Side-chain swaps in an antibody Fv designed against ribosomal protein uL29

One helical glutamate stood out in the site on uL29, a protein of the large ribosomal subunit, because the heavy and light chains of the starting antibody Fv converged on it. Around it lay a largely acidic surface interspersed with nonpolar side chains.

Target sequence: MTILHPSEIRDMTPAEREAELEELETELLNSKAVQAAGGAPEDPGRIKEIRRAIARIKTIQREEGDLE

Starting design: VH: EVQLVESGGGLVQPGGSLRLSCAASGFSNSKSWVHWVRQAPGKGLEWVASIEPDDGDTSYADSVKGRFTISADTSKNTAYLQMNSLRAEDTAVYYCARTMLAISRSRAFAYWGQGTLVTVSS VL: DIQMTQSPSSLSASVGDRVTITCRASQSIDNLLAWYQQKPGKAPKLLIYSASILRSGVPSRFSGSRSGTDFTLTISSLQPEDFATYYCQQTYSTPLTFGQGTKVEIK

A model of the two together, with the target as the first chain:
Amino acid sequence: MTILHPSEIRDMTPAEREAELEELETELLNSKAVQAAGGAPEDPGRIKEIRRAIARIKTIQREEGDLE
Amino acid sequence: EVQLVESGGGLVQPGGSLRLSCAASGFSNSKSWVHWVRQAPGKGLEWVASIEPDDGDTSYADSVKGRFTISADTSKNTAYLQMNSLRAEDTAVYYCARTMLAISRSRAFAYWGQGTLVTVSS
Amino acid sequence: DIQMTQSPSSLSASVGDRVTITCRASQSIDNLLAWYQQKPGKAPKLLIYSASILRSGVPSRFSGSRSGTDFTLTISSLQPEDFATYYCQQTYSTPLTFGQGTKVEIK
Repeated sequence: MTILHPSEIRDMTPAEREAELEELETELLNSKAVQAAGGAPEDPGRIKEIRRAIARIKTIQREEGDLE
Repeated sequence: EVQLVESGGGLVQPGGSLRLSCAASGFSNSKSWVHWVRQAPGKGLEWVASIEPDDGDTSYADSVKGRFTISADTSKNTAYLQMNSLRAEDTAVYYCARTMLAISRSRAFAYWGQGTLVTVSS
Repeated sequence: DIQMTQSPSSLSASVGDRVTITCRASQSIDNLLAWYQQKPGKAPKLLIYSASILRSGVPSRFSGSRSGTDFTLTISSLQPEDFATYYCQQTYSTPLTFGQGTKVEIK
């Protein structure tokens, strides 16, 4: 299930894309920390969705010429 | 520098009307839900109304149904709350809030304005 | 409609204390619960969504958990800047009801 479609990401401002990216990267980082400490796995479908969304945002940031 | 700014609050007599605005800056994607939440002086938070700006789907608290209308103008990146037949118990600071797309399944309110005061008094 | 019963209504604690705030939903809301912090004269700020997921930029001393319809916000080591009122909110179904709030005072 896709949480962020490319068309939705393209409609964002650079500031919006960065905020959405930061939220997803934080969730992913926290999920990896729990898993590394031996905790129960998070929803694997959610983690996969997050990774795909991050990749889409980064690609579109590059295409749109967002700063850094 | 994604910001929400409310305006349109003020003093009004019972039975009167006000229109509140929630202007969004740093947003151009208007698919996320917009919410109005109010807080009476010294009291807790009360959800008032919500709109999905793209398709216009709305919902209202029972305390405001038939008196308040939420709307959105995506060309101005602004949502509105038309408040009619105002009562003393509508006196509150009114906040607008939005979710963000990454967390839209949670429906949590990720962004908040600083609020606008509505006082309904004789 | 879903009632959110939040407790305590207020508490006093010292810097460094572990603080626990509880919300109970009157029916199942899955994990669709958010926690907000509000300081005097300011808008609420989202701390936790989906019961346990920390909003970016929120200090890791904040955590959320769920047991059935009981939800808990924990501050593991209270800091002076944590003096505020805390609200839970169910986001499962409209009306999107809030708890009545918990005022946390630094002793």

Residues are numbered sequentially along each chain, without an antibody numbering scheme, which makes that glutamate target Glu23. All structures and changes in binding were computed, and none was measured. Each variant was made from the best design so far, called the reference, and compared with it.

Heavy M100K replaced a CDR-H3 methionine that lay against target Ala19, Glu20 and Glu23. Following this swap, predicted binding was reduced. The variant could not be placed reliably on the target. Despite the nearby glutamates, a positive charge apparently did not make up for methionine's nonpolar packing.

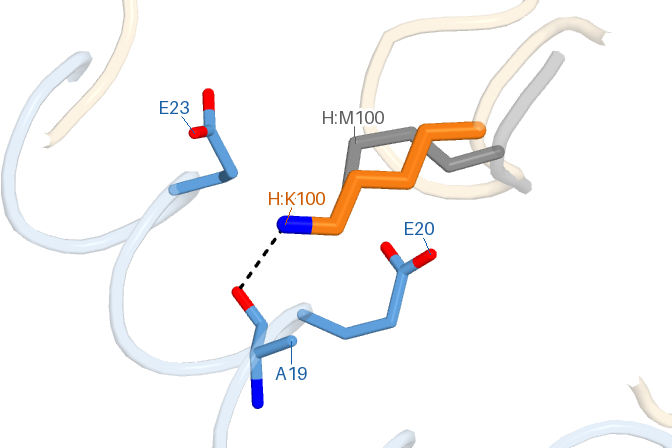
Heavy M100K is shown with the old side chain in gray, the new one in orange and target Ala19, Glu20 and Glu23 in blue. Dashes in these pictures mark polar contacts in a single prediction; the text counts only contacts that most of the models share.

Heavy L101T altered the next residue, which touched target Leu4, Glu8 and Met12 and hydrogen-bonded through its backbone to Glu20. The swap left the modelled hold on the target far looser than that of the reference. No dependable pose emerged. Threonine, shorter and more polar, probably could not cover the nonpolar patch that leucine reached.

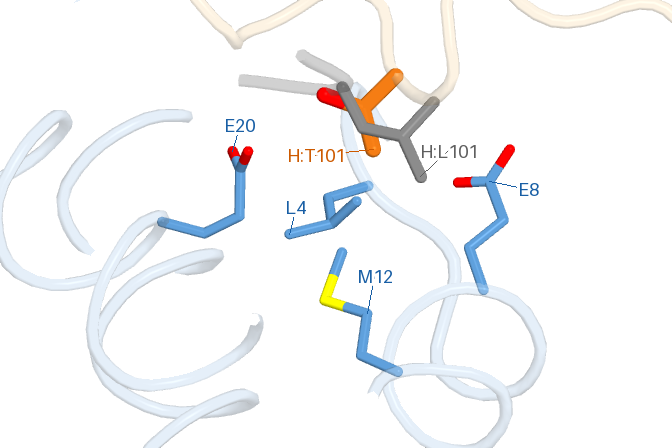
Heavy L101T is shown with target Leu4, Glu8, Met12 and Glu20.

Heavy L101E put an acid in place of the same leucine, beside target Leu4, Glu8 and Met12. It was expected to weaken binding greatly. The pose was again uncertain, but a carboxylate would plausibly suit neither the nonpolar patch nor the glutamates flanking it.

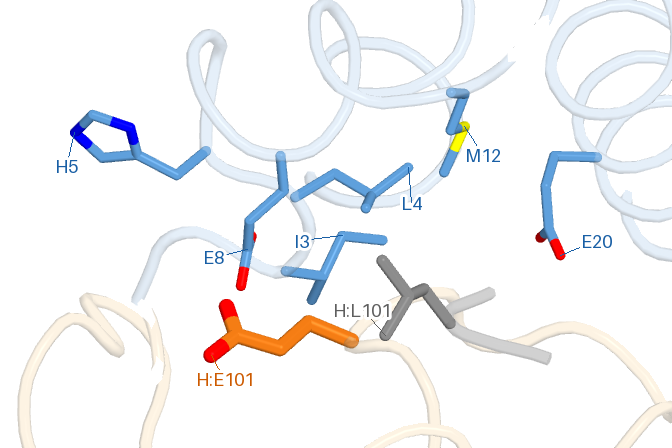
Heavy L101E is shown with target Ile3, Leu4, His5, Glu8, Met12 and Glu20.

Heavy N29S shortened a CDR-H1 asparagine that rested on target Asp11 and made a backbone hydrogen bond to Glu16. With this swap, the complex was predicted to be about as stable as before, and the reference was kept. Serine made no lasting target contact, and heavy Leu101 lost touch with target Glu8, suggesting that these contacts contributed little here.

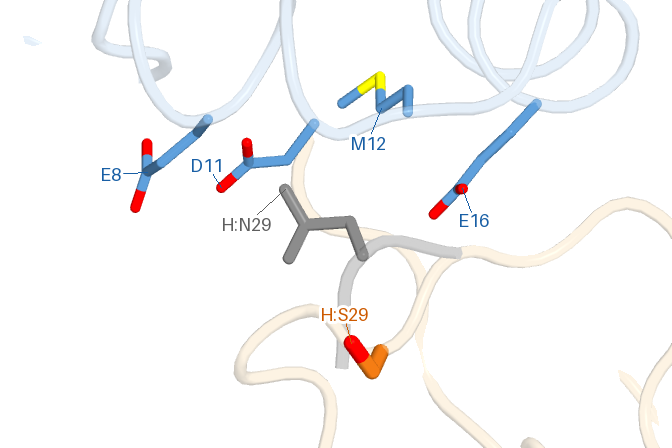
Heavy N29S is shown with target Glu8, Asp11, Met12 and Glu16.

Heavy M100G removed the side chain that spanned target Ala19, Glu20 and Glu23. With glycine present, the computed hold loosened sharply. No reliable pose was found. Glycine offers no side-chain packing and frees the backbone, which may explain why it cost more than lysine, with its long aliphatic stem.

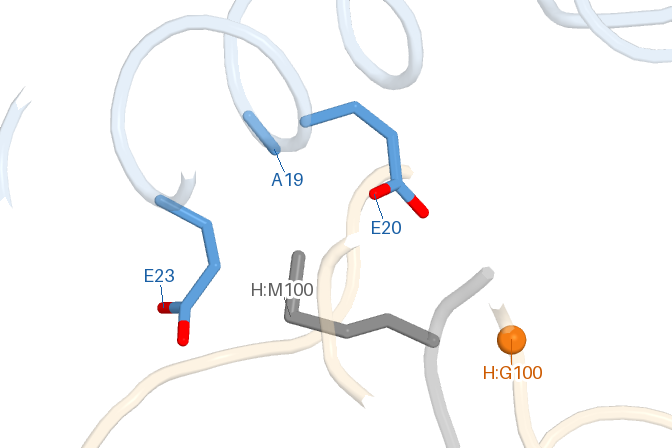
Heavy M100G is shown with target Ala19, Glu20 and Glu23.

Heavy S28N enlarged a serine that hydrogen-bonded to the backbone of target Asp11 and Thr13 and, through its own backbone, to Glu16. Following the swap, predicted binding was essentially unaltered, and serine was retained. Asparagine kept the bonds to target Asp11 and Glu16 but lost the one to Thr13, so either small polar residue seemed adequate.

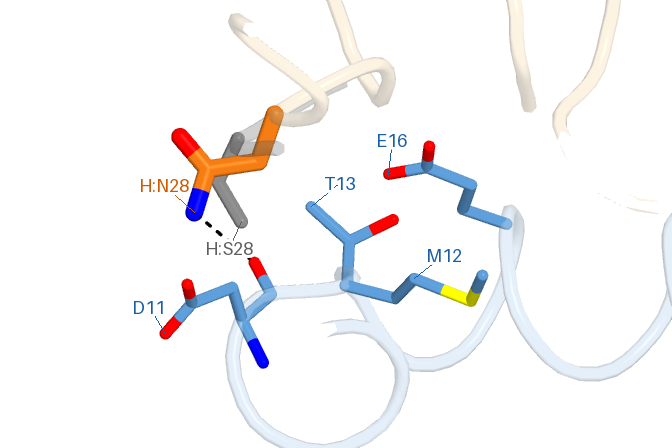
Heavy S28N is shown with target Asp11, Met12, Thr13 and Glu16.

Light I53N made a polar residue of the CDR-L2 isoleucine that leaned on target Glu27. It left the modelled hold about as it was and was not carried forward. Asparagine only grazed target Glu27, and light Tyr49 stopped packing against target Glu23, apparently at little net cost.

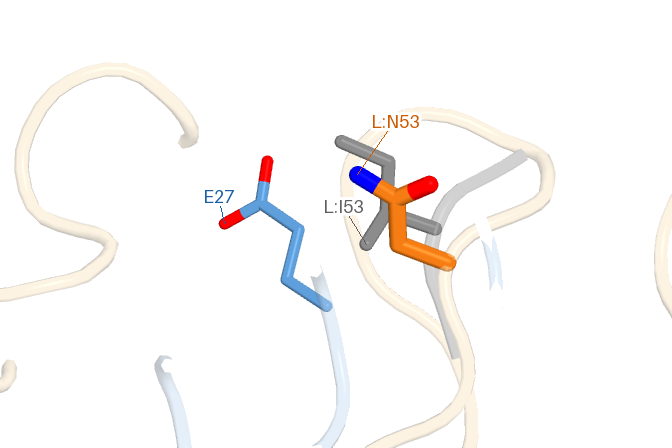
Light I53N is shown with target Glu27.

Light I53V trimmed the same isoleucine, next to target Glu27, by one carbon. This swap was expected to weaken binding. Yet valine still met target Glu27, light Tyr49 gained a hydrogen bond to that glutamate, and heavy Ser28 gained contact with target Met12. The contacts did not explain why valine fared worse than asparagine.

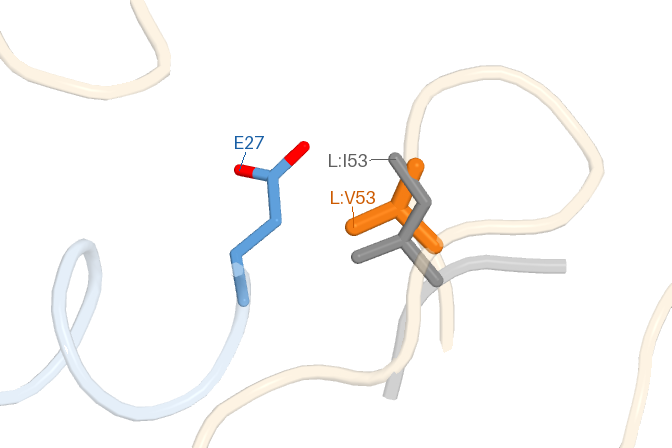
Light I53V is shown with target Glu27.

Heavy S104R replaced a CDR-H3 serine that had no persistent contact with the target. Once the binder acquired arginine, the complex was predicted to be more stable, and this variant became the reference. Arginine formed a salt bridge with target Glu8 and a hydrogen bond to the backbone of Ile3. Its reach and charge probably outweighed the packing lost between heavy Leu101 and target Glu8 and between heavy Ile103 and target Glu23.

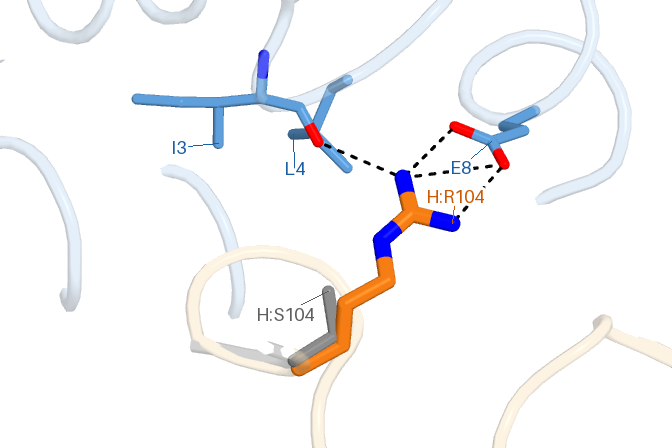
Heavy S104R is shown with target Ile3, Leu4 and Glu8.

Heavy S106G changed another CDR-H3 serine without a lasting target contact. With this swap present, the predicted hold loosened greatly. Glycine made no steady contact either, but the binder shifted on the target. The serine may have helped to maintain the shape of the loop.

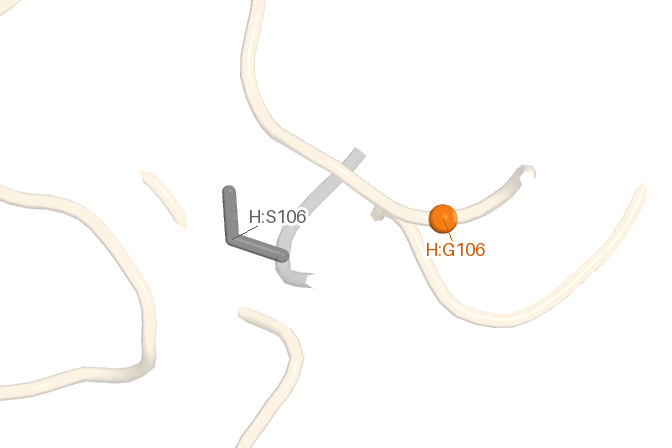
Heavy S106G is shown with the old binder laid onto the new pose and no target residue close enough to draw.

Heavy L101T was then made alongside heavy Arg104, in a reference whose leucine touched target Met12 and kept its backbone bond to Glu20. Following the swap, computed binding was greatly reduced. The pose was unresolved, as before, suggesting that the arginine had not relieved the need for leucine.

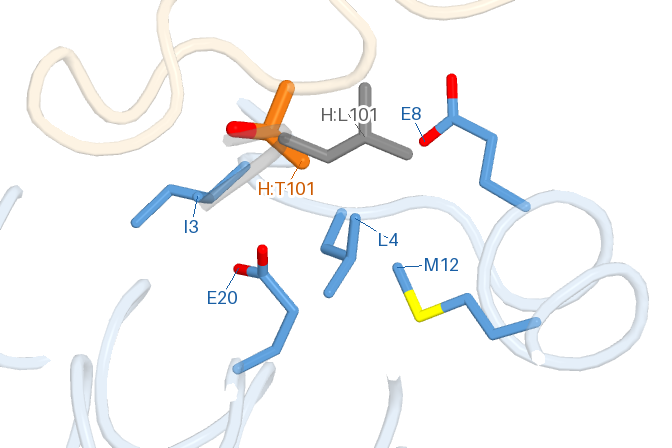
Heavy L101T is shown with target Ile3, Leu4, Glu8, Met12 and Glu20.

Heavy I103S replaced an isoleucine that now only brushed target Glu23. It left the predicted hold far looser than that of the reference. Serine did lie against target Glu23, but the binder adopted a different pose. Isoleucine may therefore have mattered more for positioning the loop than for direct contact.

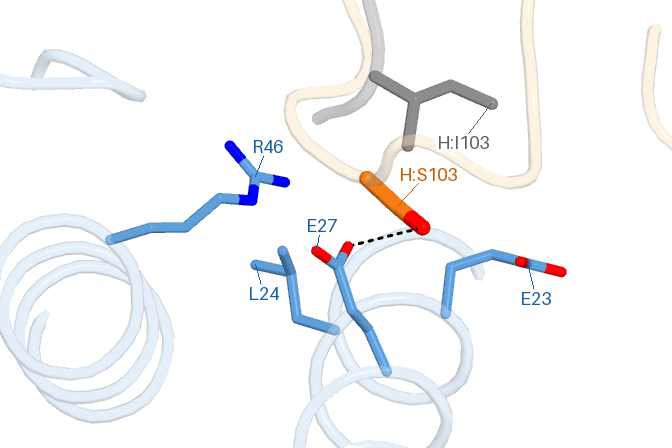
Heavy I103S is shown with target Glu23, Leu24, Glu27 and Arg46.

Heavy R105N exchanged a CDR-H3 arginine that rested against target Met1. The swap was expected to improve binding, and it joined heavy S104R in the reference. Asparagine scarcely reached target Met1, but CDR-H1 gained contacts: heavy Ser28 hydrogen-bonded to the backbone of target Thr13, heavy Asn29 hydrogen-bonded to target Glu16, and heavy Lys31 formed a salt bridge with target Glu8. The smaller, neutral residue perhaps allowed that loop to seat better.

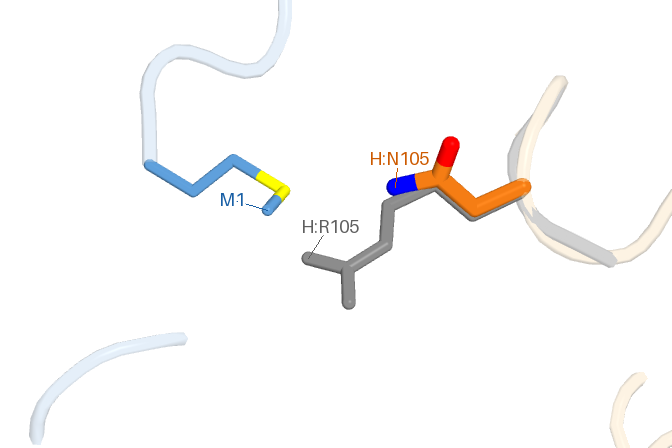
Heavy R105N is shown with target Met1.

Heavy I103R placed a long cation where isoleucine lightly touched target Glu23. With this swap, the modelled complex was far less stable. No trustworthy pose was obtained. Repulsion from target Arg46 was possible, but the loss with serine pointed to a broader need for a nonpolar, branched residue.

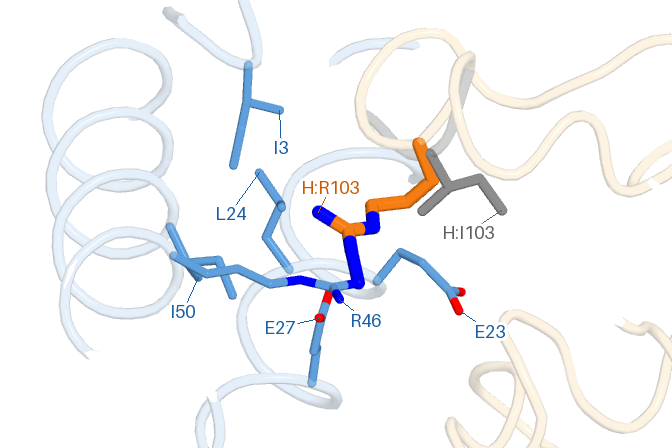
Heavy I103R is shown with target Ile3, Glu23, Leu24, Glu27, Arg46 and Ile50.

Heavy A102L enlarged an alanine that sat against target Leu24 and bonded through its backbone to Glu20. With leucine present, the computed hold loosened severely. Leucine kept those contacts and added target Leu4 and Glu23, while heavy Ser28 and Leu101 also gained packing. However, heavy Ser28 and Asn29 lost hydrogen bonds to target Thr13 and Glu16, respectively, and heavy Lys31 no longer packed against target Glu8. The extra bulk probably disturbed the seating of CDR-H1.

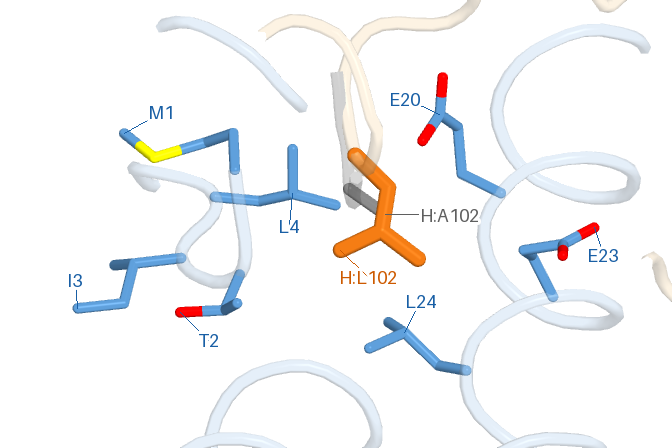
Heavy A102L is shown with target residues including Leu4, Glu20, Glu23 and Leu24.

Heavy R104S restored serine where arginine engaged target Glu8 and the backbone of Ile3. Following this reversal, predicted binding was greatly reduced. Serine had no stable target contact, and the hydrogen bond from heavy Asn29 to target Glu16 disappeared, as did the salt bridge from heavy Lys31 to target Glu8. The arginine thus appeared to support contacts beyond its own.

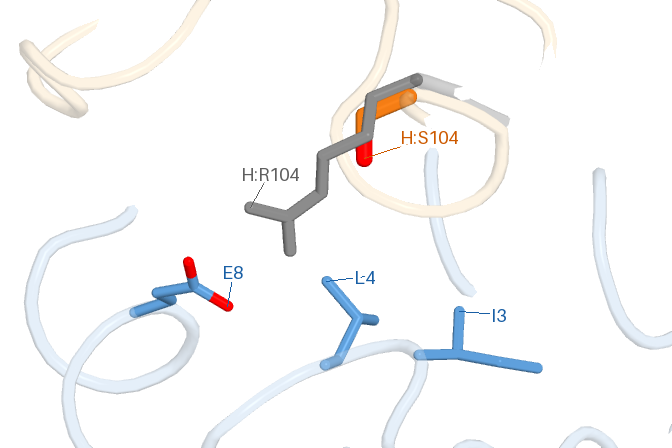
Heavy R104S is shown with target Ile3, Leu4 and Glu8.

The best design overall carried heavy S104R and R105N. It was predicted to bind far better than the starting design, and its interface was modelled with confidence.

Final design: VH: EVQLVESGGGLVQPGGSLRLSCAASGFSNSKSWVHWVRQAPGKGLEWVASIEPDDGDTSYADSVKGRFTISADTSKNTAYLQMNSLRAEDTAVYYCARTMLAIRNSRAFAYWGQGTLVTVSS VL: DIQMTQSPSSLSASVGDRVTITCRASQSIDNLLAWYQQKPGKAPKLLIYSASILRSGVPSRFSGSRSGTDFTLTISSLQPEDFATYYCQQTYSTPLTFGQGTKVEIK

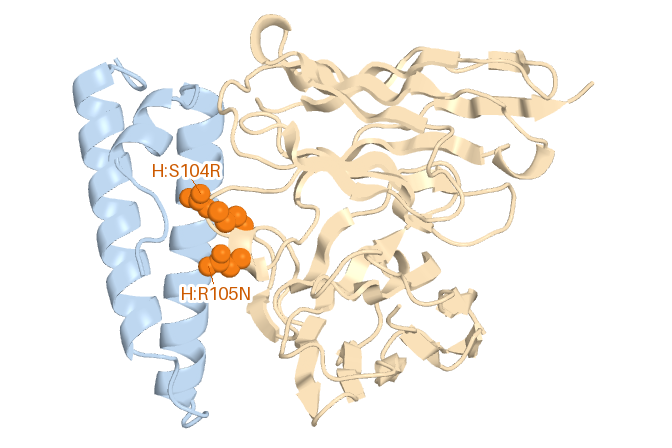
The final complex is shown with the target in pale blue, the binder in pale orange and the side chains changed by heavy S104R and R105N as orange spheres.

The predictions favored a CDR-H3 that met this acidic target with well-fitted nonpolar side chains: heavy Met100 across target Ala19, Glu20 and Glu23, heavy Leu101 on target Met12, and a small heavy Ala102 against target Leu24, with the loop backbone bonded to target Glu20. They also favored arginine at heavy 104, reaching target Glu8 and Ile3, and a smaller, neutral asparagine at heavy 105. Polar contacts completed the interface, from heavy Ser28, Asn29 and Lys31 to the stretch between target Glu8 and Glu16, and from light Tyr49, Arg55 and Ser56 to target Glu23. Small polar alternatives were tolerated at heavy 28 and 29, and light 53 accepted asparagine but not valine.

The predictions disfavored glycine at heavy 100 or 106, polar or charged residues at heavy 101 or 103, and added bulk at heavy 102. The target's acidity alone was a poor guide to placing positive charge, which improved predicted binding at heavy 104 but was the weaker choice at heavy 100, 103 and 105.